The target is a MarR family transcriptional regulator from Alistipes, possibly a single domain of it.

Target sequence: MILKPLHIRFLAAMQNIVEDKKARRVVPSAALSMELVHFLKLSRAEVERIGAELATAGEISTGDTINQKYYKPSNE

Starting antibody Fv, with heavy (HC) and light (LC) chains each numbered sequentially: VH: EVKLEESGGGLVQPGGSMKLSCVASGITFRRYIWSWVRQSPEKGLEWVAEIQGSSKVIATHYAASVKGRFTISRDDSKSSVYLQMNNLRPEDTGIYYCTTIVDPMREKSYWGQGTSLTVSS VL: DIVLTQSPASLAVSLGQRATISCRASESVKRDDFNFLNWFQQRPGQPPKLLIYAASNLASGVPARFSGSGSGTDFSLNIHPMEEDDTAMYFCQQEHNGKYTFGGGTKLEIK

Co-folded model of the target and the binder:
Amino acid sequence: MILKPLHIRFLAAMQNIVEDKKARRVVPSAALSMELVHFLKLSRAEVERIGAELATAGEISTGDTINQKYYKPSNE
Amino acid sequence: EVKLEESGGGLVQPGGSMKLSCVASGITFRRYIWSWVRQSPEKGLEWVAEIQGSSKVIATHYAASVKGRFTISRDDSKSSVYLQMNNLRPEDTGIYYCTTIVDPMREKSYWGQGTSLTVSS
Amino acid sequence: DIVLTQSPASLAVSLGQRATISCRASESVKRDDFNFLNWFQQRPGQPPKLLIYAASNLASGVPARFSGSGSGTDFSLNIHPMEEDDTAMYFCQQEHNGKYTFGGGTKLEIK
């Protein structure tokens, strides 16, 4: 897919969060919707919309927790 | 102890170029969003540029006043962030700070002491 | 870009009294239940220091005599009791779509 500026910001924020969790040995090392809300200063609905677009395009993996979605690099 | 040290400022004529550097120590450099913020008596605090992400994905943003003239970059192996400034104008004069502004994950903000840039004929 | 307008530009407050600084945003900085508006202190000759993040949360190491309030477009920083070390410039700050703006600043002095 052709990545728009907001897709690139999402991916960069996700990578920052994932790298931080890996360095602290937090498992699973995935970015949560609310963490991305605070990084991007967007509503949860907007964060989850962008995440879904990227996941559908195969750029990331996404899934659910009890309370929110998570996002991580593909094949992790 | 966290330390941010800017360098590269000085006196330059309008139309000239300058490169600022910032070296971070005591911090895990790649975890942060890095920004340059400048300060002058006329304009106060003015955000200039940010760089976010890691070696795989990098996002950059610029203030409208500097877009096309300034380039922010990073070197994670040197824990350094840079600002290449071209076609400098008198209104670019000020103290330039290297900063994280606000870390949304850690409730902290780190700033250097600043480096002075004067653009004057 | 979101414009932040601070008032007053200058304020003198007696030791031990309350100082109140206002910041108005040209557009709402509220996203869901969060207000993405921060406050910084800058003492003479020093870089800015974070005081308050997300409108009302104290940054690490900041004394409880600092507090922030407000929502949407209207925000306040309160200092009570005023101490000599609080003589400084104070700036509000926001970020939207990866772009940051600061208020024009408020100079706070002991009366």

All structures and binding effects described here were computed, and none was tested by experiment.

The first mutant combined HC R31P and LC E95Y. HC R31 had formed a salt bridge with target D20, and LC E95 with target R9 and K41. Computed binding went down, and the model could not place the antibody reliably. Losing charge pairing on both chains was a plausible cause, though proline might also have strained the loop.

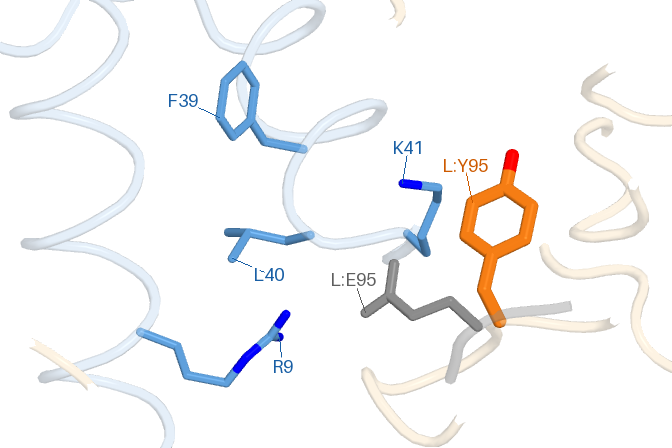
LC E95Y is overlaid on the parent pose near target R9, F39, L40 and K41, with the old side chain gray, the new one orange and the target blue. The close-ups each come from a single predicted structure, whose polar contacts are dashed; the description keeps to bonds found in a majority of the models.

HC G53S and HC S54D altered neighbors in CDR-H2, where the glycine backbone hydrogen-bonded to target N16 and the serine grazed target Q15. The result was a large predicted loss, with no dependable pose. A side chain at HC 53 may have crowded the approach to the helix, but the added acid could also have contributed.

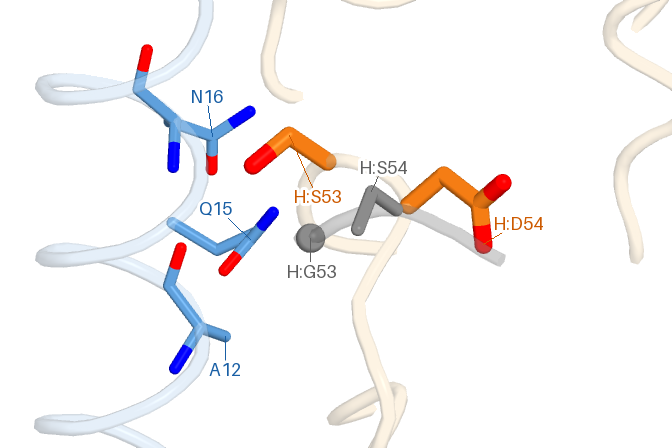
HC G53S and S54D are overlaid on the parent pose beside target A12, Q15 and N16.

Next came HC R30L with LC F34L. The arginine had bonded to target N16 through its backbone, while the phenylalanine lay against target M34 and H38. This mutant was more likely to bind, by the model, and became the parent sequence. HC L30 kept the hydrogen bond, which needed no particular side chain, and LC L34 retained contact with target H38 but not M34. The contacts offered no clear explanation for the gain.

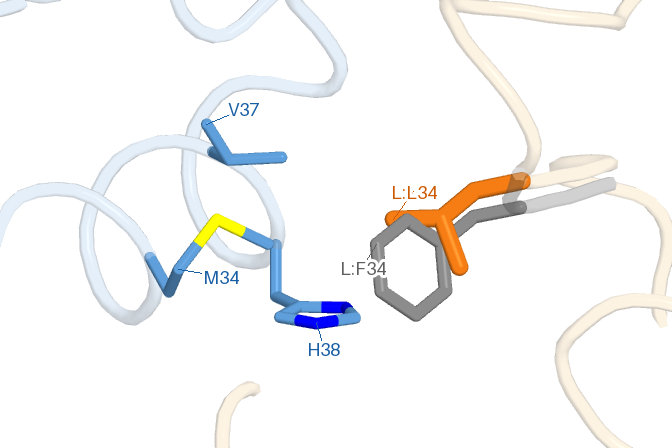
LC F34L is shown with target M34, V37 and H38.

HC R106H was paired with LC D32Y. HC R106 had no consistent partner, whereas LC D32 rested against target S43 and hydrogen-bonded to the backbone of target R44. Computed binding fell sharply, and the placement became uncertain. Tyrosine probably could not reproduce the short aspartate's hydrogen bond, although its effect was not separated from the histidine's.

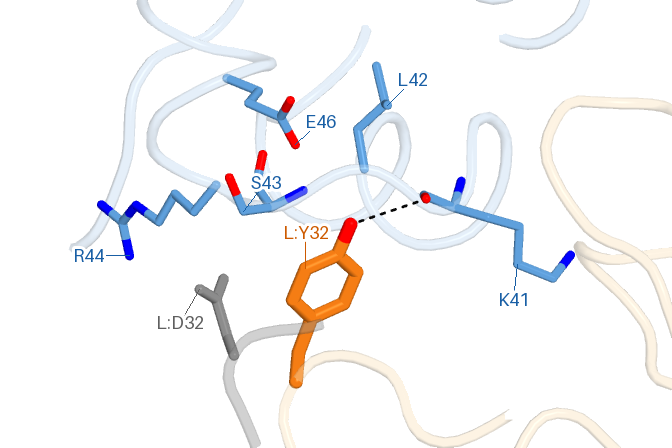
LC D32Y is shown with target K41, L42, S43, R44 and E46.

In the mutant carrying HC R31S and HC S54N, the outgoing arginine had paired with target D20 but also sat near the like charge of target R24. The outgoing serine only brushed target Q15. A predicted gain made this the new parent sequence. HC S31 touched and hydrogen-bonded to target D20, and both HC N54 and HC V57 settled against target Q15. Relief of repulsion, closer packing or both may have outweighed the lost salt bridge.

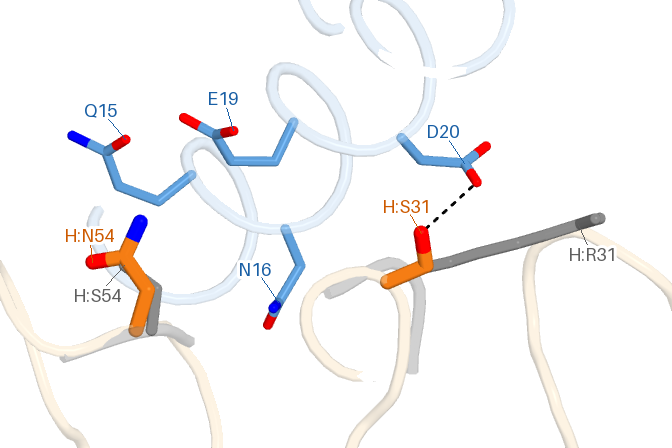
HC R31S and S54N are shown with target Q15, N16, E19 and D20.

HC Y32G removed a CDR-H1 ring that had made only marginal contact with target N16. Computed binding went up, and the mutation joined the parent sequence. The glycine backbone now hydrogen-bonded to target N16, suggesting that a smaller, more flexible residue let the main chain fit the helix. The gain came despite losing the hydrogen bond from HC S31 to target D20 and the contact of HC V57 with target Q15. HC R106 also no longer sat near target R24, which may have eased repulsion.

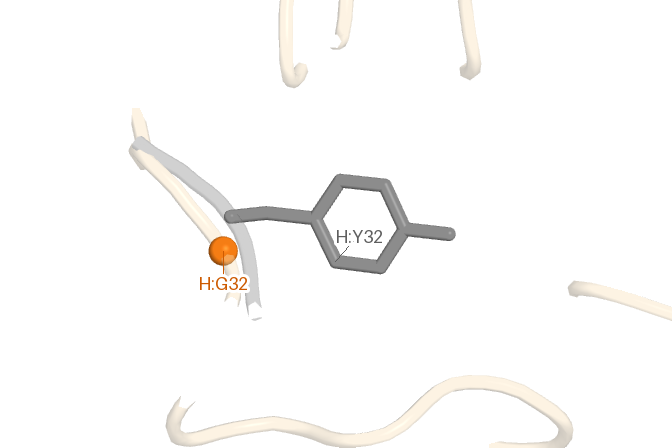
HC Y32G is shown, with no target residue close enough to be drawn.

HC G53Q and HC V102I changed the CDR-H2 glycine bonded to target N16 and a CDR-H3 valine with no steady contact. By the model, the mutant was much less likely to bind. The pose shifted, leaving HC Q53 only skimming target N16 and HC I102 skimming target H38. HC L30 lost its hold on target N16 and E19, and HC T28 left target A23. New contacts, including a salt bridge from HC E50 to target K41, did not compensate. Glutamine was probably too bulky for the glycine's place.

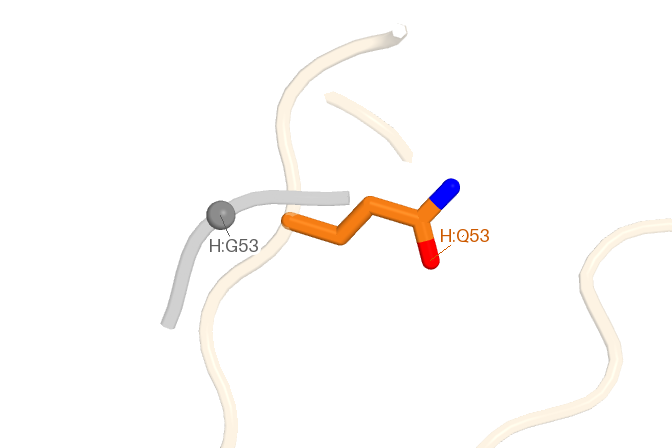
HC G53Q is shown with the old binder overlaid on the new pose and no target residue close enough to be drawn.

LC E95D shortened, by one methylene, the CDR-L3 acid that bridged target R9 and K41. This alone produced a large predicted loss. Aspartate still paired with target K41 but no longer with R9, and HC Q52 came away from target A12 and A13. LC R31 gained a salt bridge to target E46. The right charge was apparently insufficient without the reach to span both basic residues.

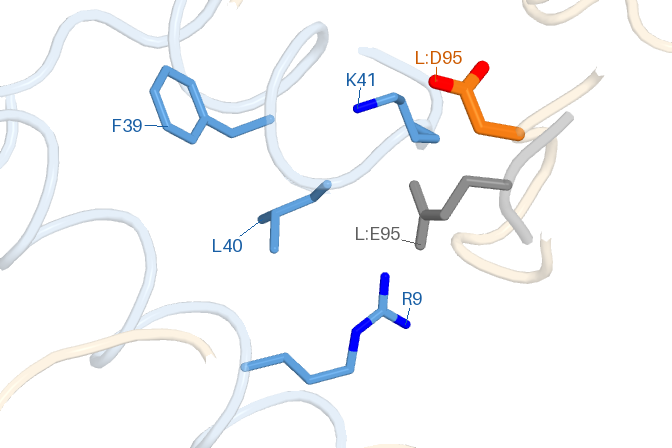
LC E95D is shown with target R9, F39, L40 and K41.

HC M105E was tested with the reversion LC L34F. The methionine had lain against target D20 and F39, and the leucine against target H38. Computed binding dropped steeply. LC F34 touched target M34, V37 and H38, but HC E105 lost the methionine's packing and sat near the like charge of target E35. An acid likely suited this partly hydrophobic, partly acidic patch poorly, though the reversion may have shared the cost.

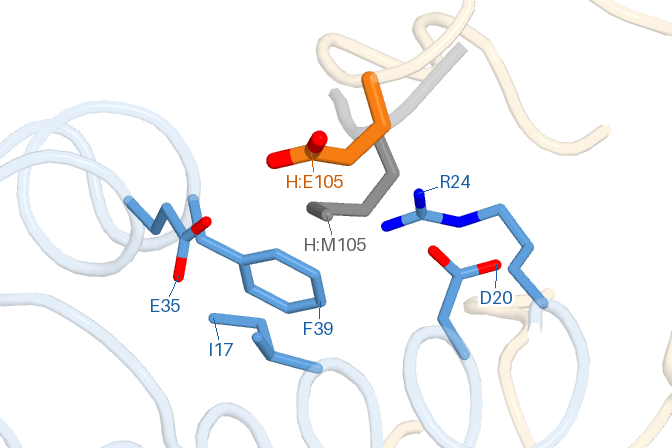
HC M105E is shown with target I17, D20, R24, E35 and F39.

HC G53S appeared again, now with LC F36W. The glycine had bonded to target N16, and the phenylalanine had nestled against target V37 and K41. The model gave a large loss in binding and no trustworthy pose. Either enlargement could have crowded the interface, and the result fitted the earlier losses with side chains at HC 53.

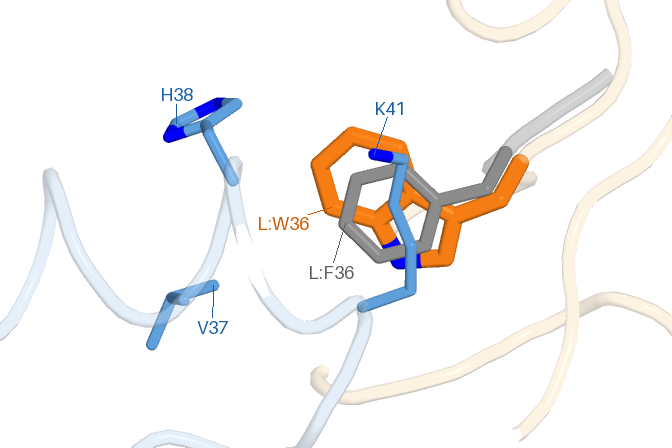
LC F36W is overlaid on the parent pose beside target V37, H38 and K41.

HC K56S replaced a CDR-H2 lysine that lightly touched target Q15 and E76. The mutant was far less likely to bind, by the model, and its position was unresolved. Such faint contacts did not explain the drop, although the lysine might have supported the loop or supplied longer-range attraction.

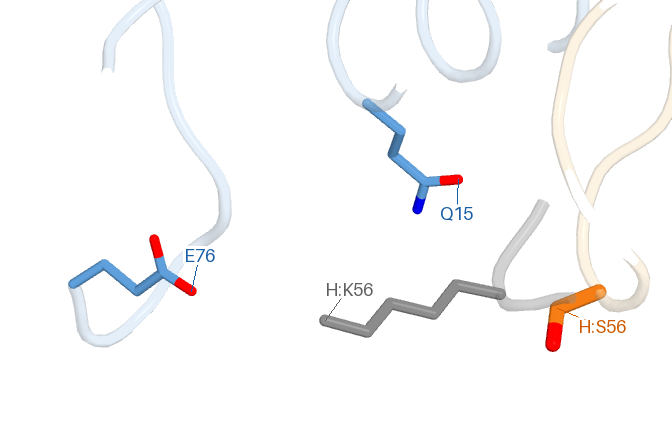
HC K56S is shown with target Q15 and E76.

HC S31D and HC N54S changed a serine lying against target D20 and an asparagine at the fringe of target Q15 and E19. A large predicted loss followed, without a reliable pose. Aspartate would have put a negative charge beside target D20, making repulsion a reasonable suspect, but the return to serine at HC 54 could also have mattered.

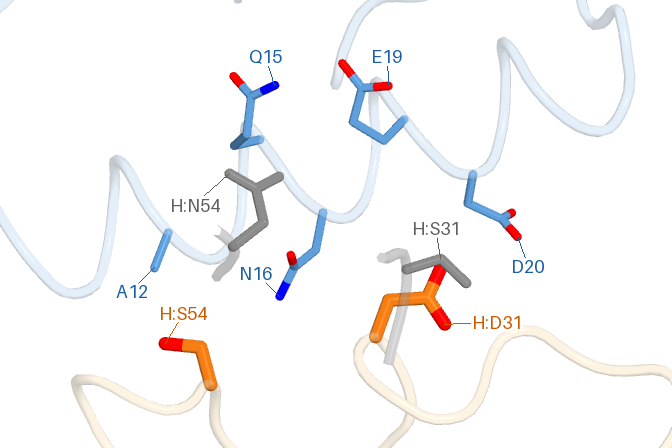
HC S31D and N54S are shown with target A12, Q15, N16, E19 and D20.

LC F36M and LC G98L replaced the ring against target V37 and K41 and a glycine just within reach of target R9. Computed binding went far down. Methionine held only target K41. Leucine met target R9, but LC E95 lost its salt bridge to that residue, and HC Q52 left target A12 and A13. The mutant may have traded well-fitted contacts for less useful bulk beside the arginine.

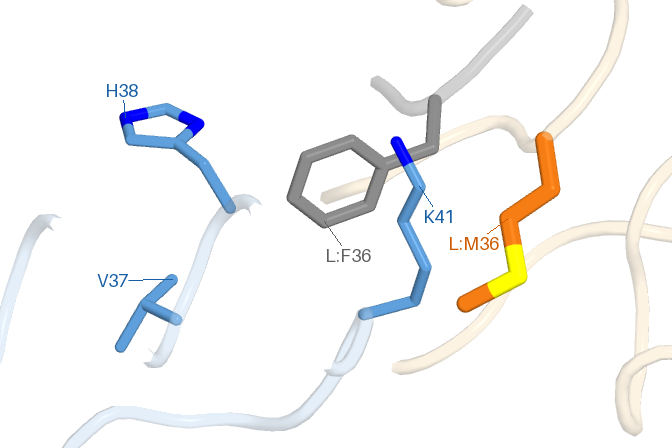
LC F36M is shown with target V37, H38 and K41.

LC N97D and LC G98E placed acids at CDR-L3 positions that had only grazed target R9. The model predicted a loss in binding. LC E98 did form a salt bridge with target R9, while LC D97 scarcely reached target K41. However, HC H61 lost target R9, and HC Q52 again left target A12 and A13. The added charge pair seemed to come at the expense of HC packing.

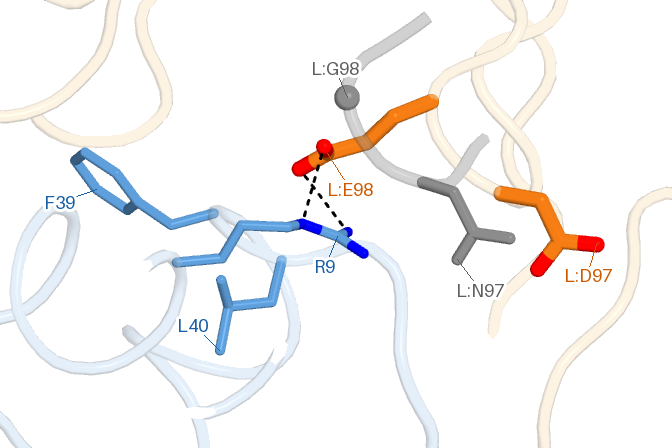
LC G98E and N97D are shown with target R9, F39 and L40.

HC S31G and HC I58Y altered the serine against target D20 and an isoleucine in slight contact with target I8. Predicted binding was much weaker, and no pose was convincing. Glycine could have sacrificed the serine's contact, or tyrosine could have disturbed CDR-H2; this mutant did not distinguish the two.

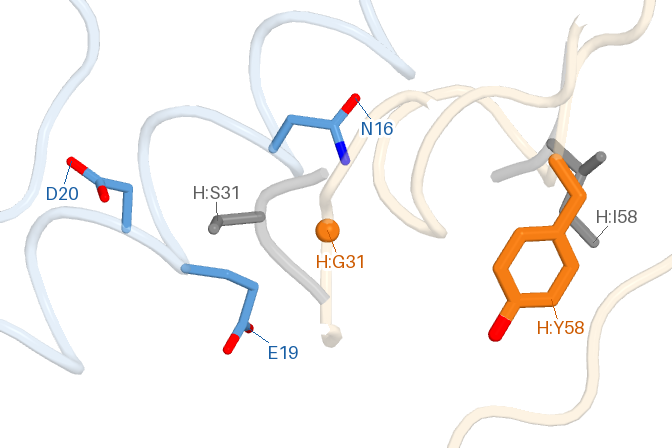
HC S31G and I58Y are overlaid on the parent pose near target N16, E19 and D20.

HC P104T was combined with LC F36V. Proline had rested on target F39, and phenylalanine on target V37 and K41. The predicted loss was large. Threonine found no lasting partner, and valine touched only target K41. LC E95 also lost its bridge to target R9, and HC Q52 left target A13. Reduced hydrophobic packing on both chains probably loosened the fit.

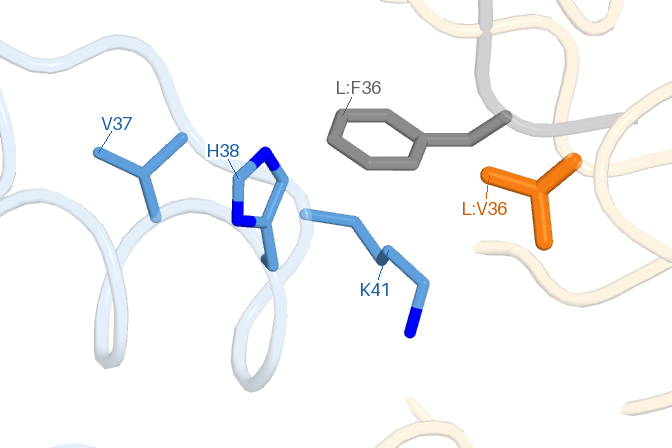
LC F36V is shown with target V37, H38 and K41.

The best design was the parent sequence established by HC Y32G, which also carried HC R30L, HC R31S, HC S54N and LC F34L. Its computed binding was far above that of the starting antibody, with moderate confidence in the modeled interface.

Final sequence: VH: EVKLEESGGGLVQPGGSMKLSCVASGITFLSGIWSWVRQSPEKGLEWVAEIQGNSKVIATHYAASVKGRFTISRDDSKSSVYLQMNNLRPEDTGIYYCTTIVDPMREKSYWGQGTSLTVSS VL: DIVLTQSPASLAVSLGQRATISCRASESVKRDDLNFLNWFQQRPGQPPKLLIYAASNLASGVPARFSGSGSGTDFSLNIHPMEEDDTAMYFCQQEHNGKYTFGGGTKLEIK

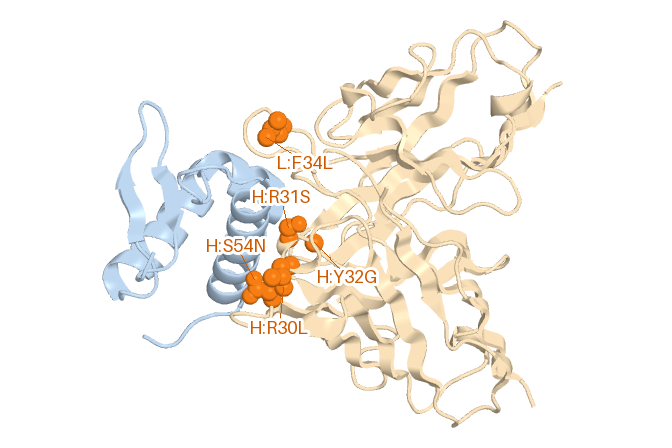
The final complex is shown with the target pale blue, the binder pale orange and side chains that differ from the start as orange spheres.

For this target, the predictions favored backbone hydrogen bonds to target N16 from HC 30, 32 and 53, with glycine at the latter two, and a small, neutral serine at HC 31 beside target D20. They favored glutamate at LC 95, long enough to pair with both target R9 and K41, and keeping LC D32 by the backbone of target R44. Hydrophobic contact came from HC I33, P104 and M105 around target F39, LC L34 at target H38, and LC F36 at target V37 and K41. HC Q52 against target A12 and A13 and the peripheral HC K56 also appeared worth preserving.

The clearest changes to avoid were shortening LC E95 and replacing HC K56 with serine, each a large predicted loss on its own. Paired mutations argued more tentatively against side chains at HC 53, acids at HC 31 or 105, substitutes for LC F36, and extra bulk or charge at LC 98. New salt bridges did not raise computed binding when existing packing was lost along the way.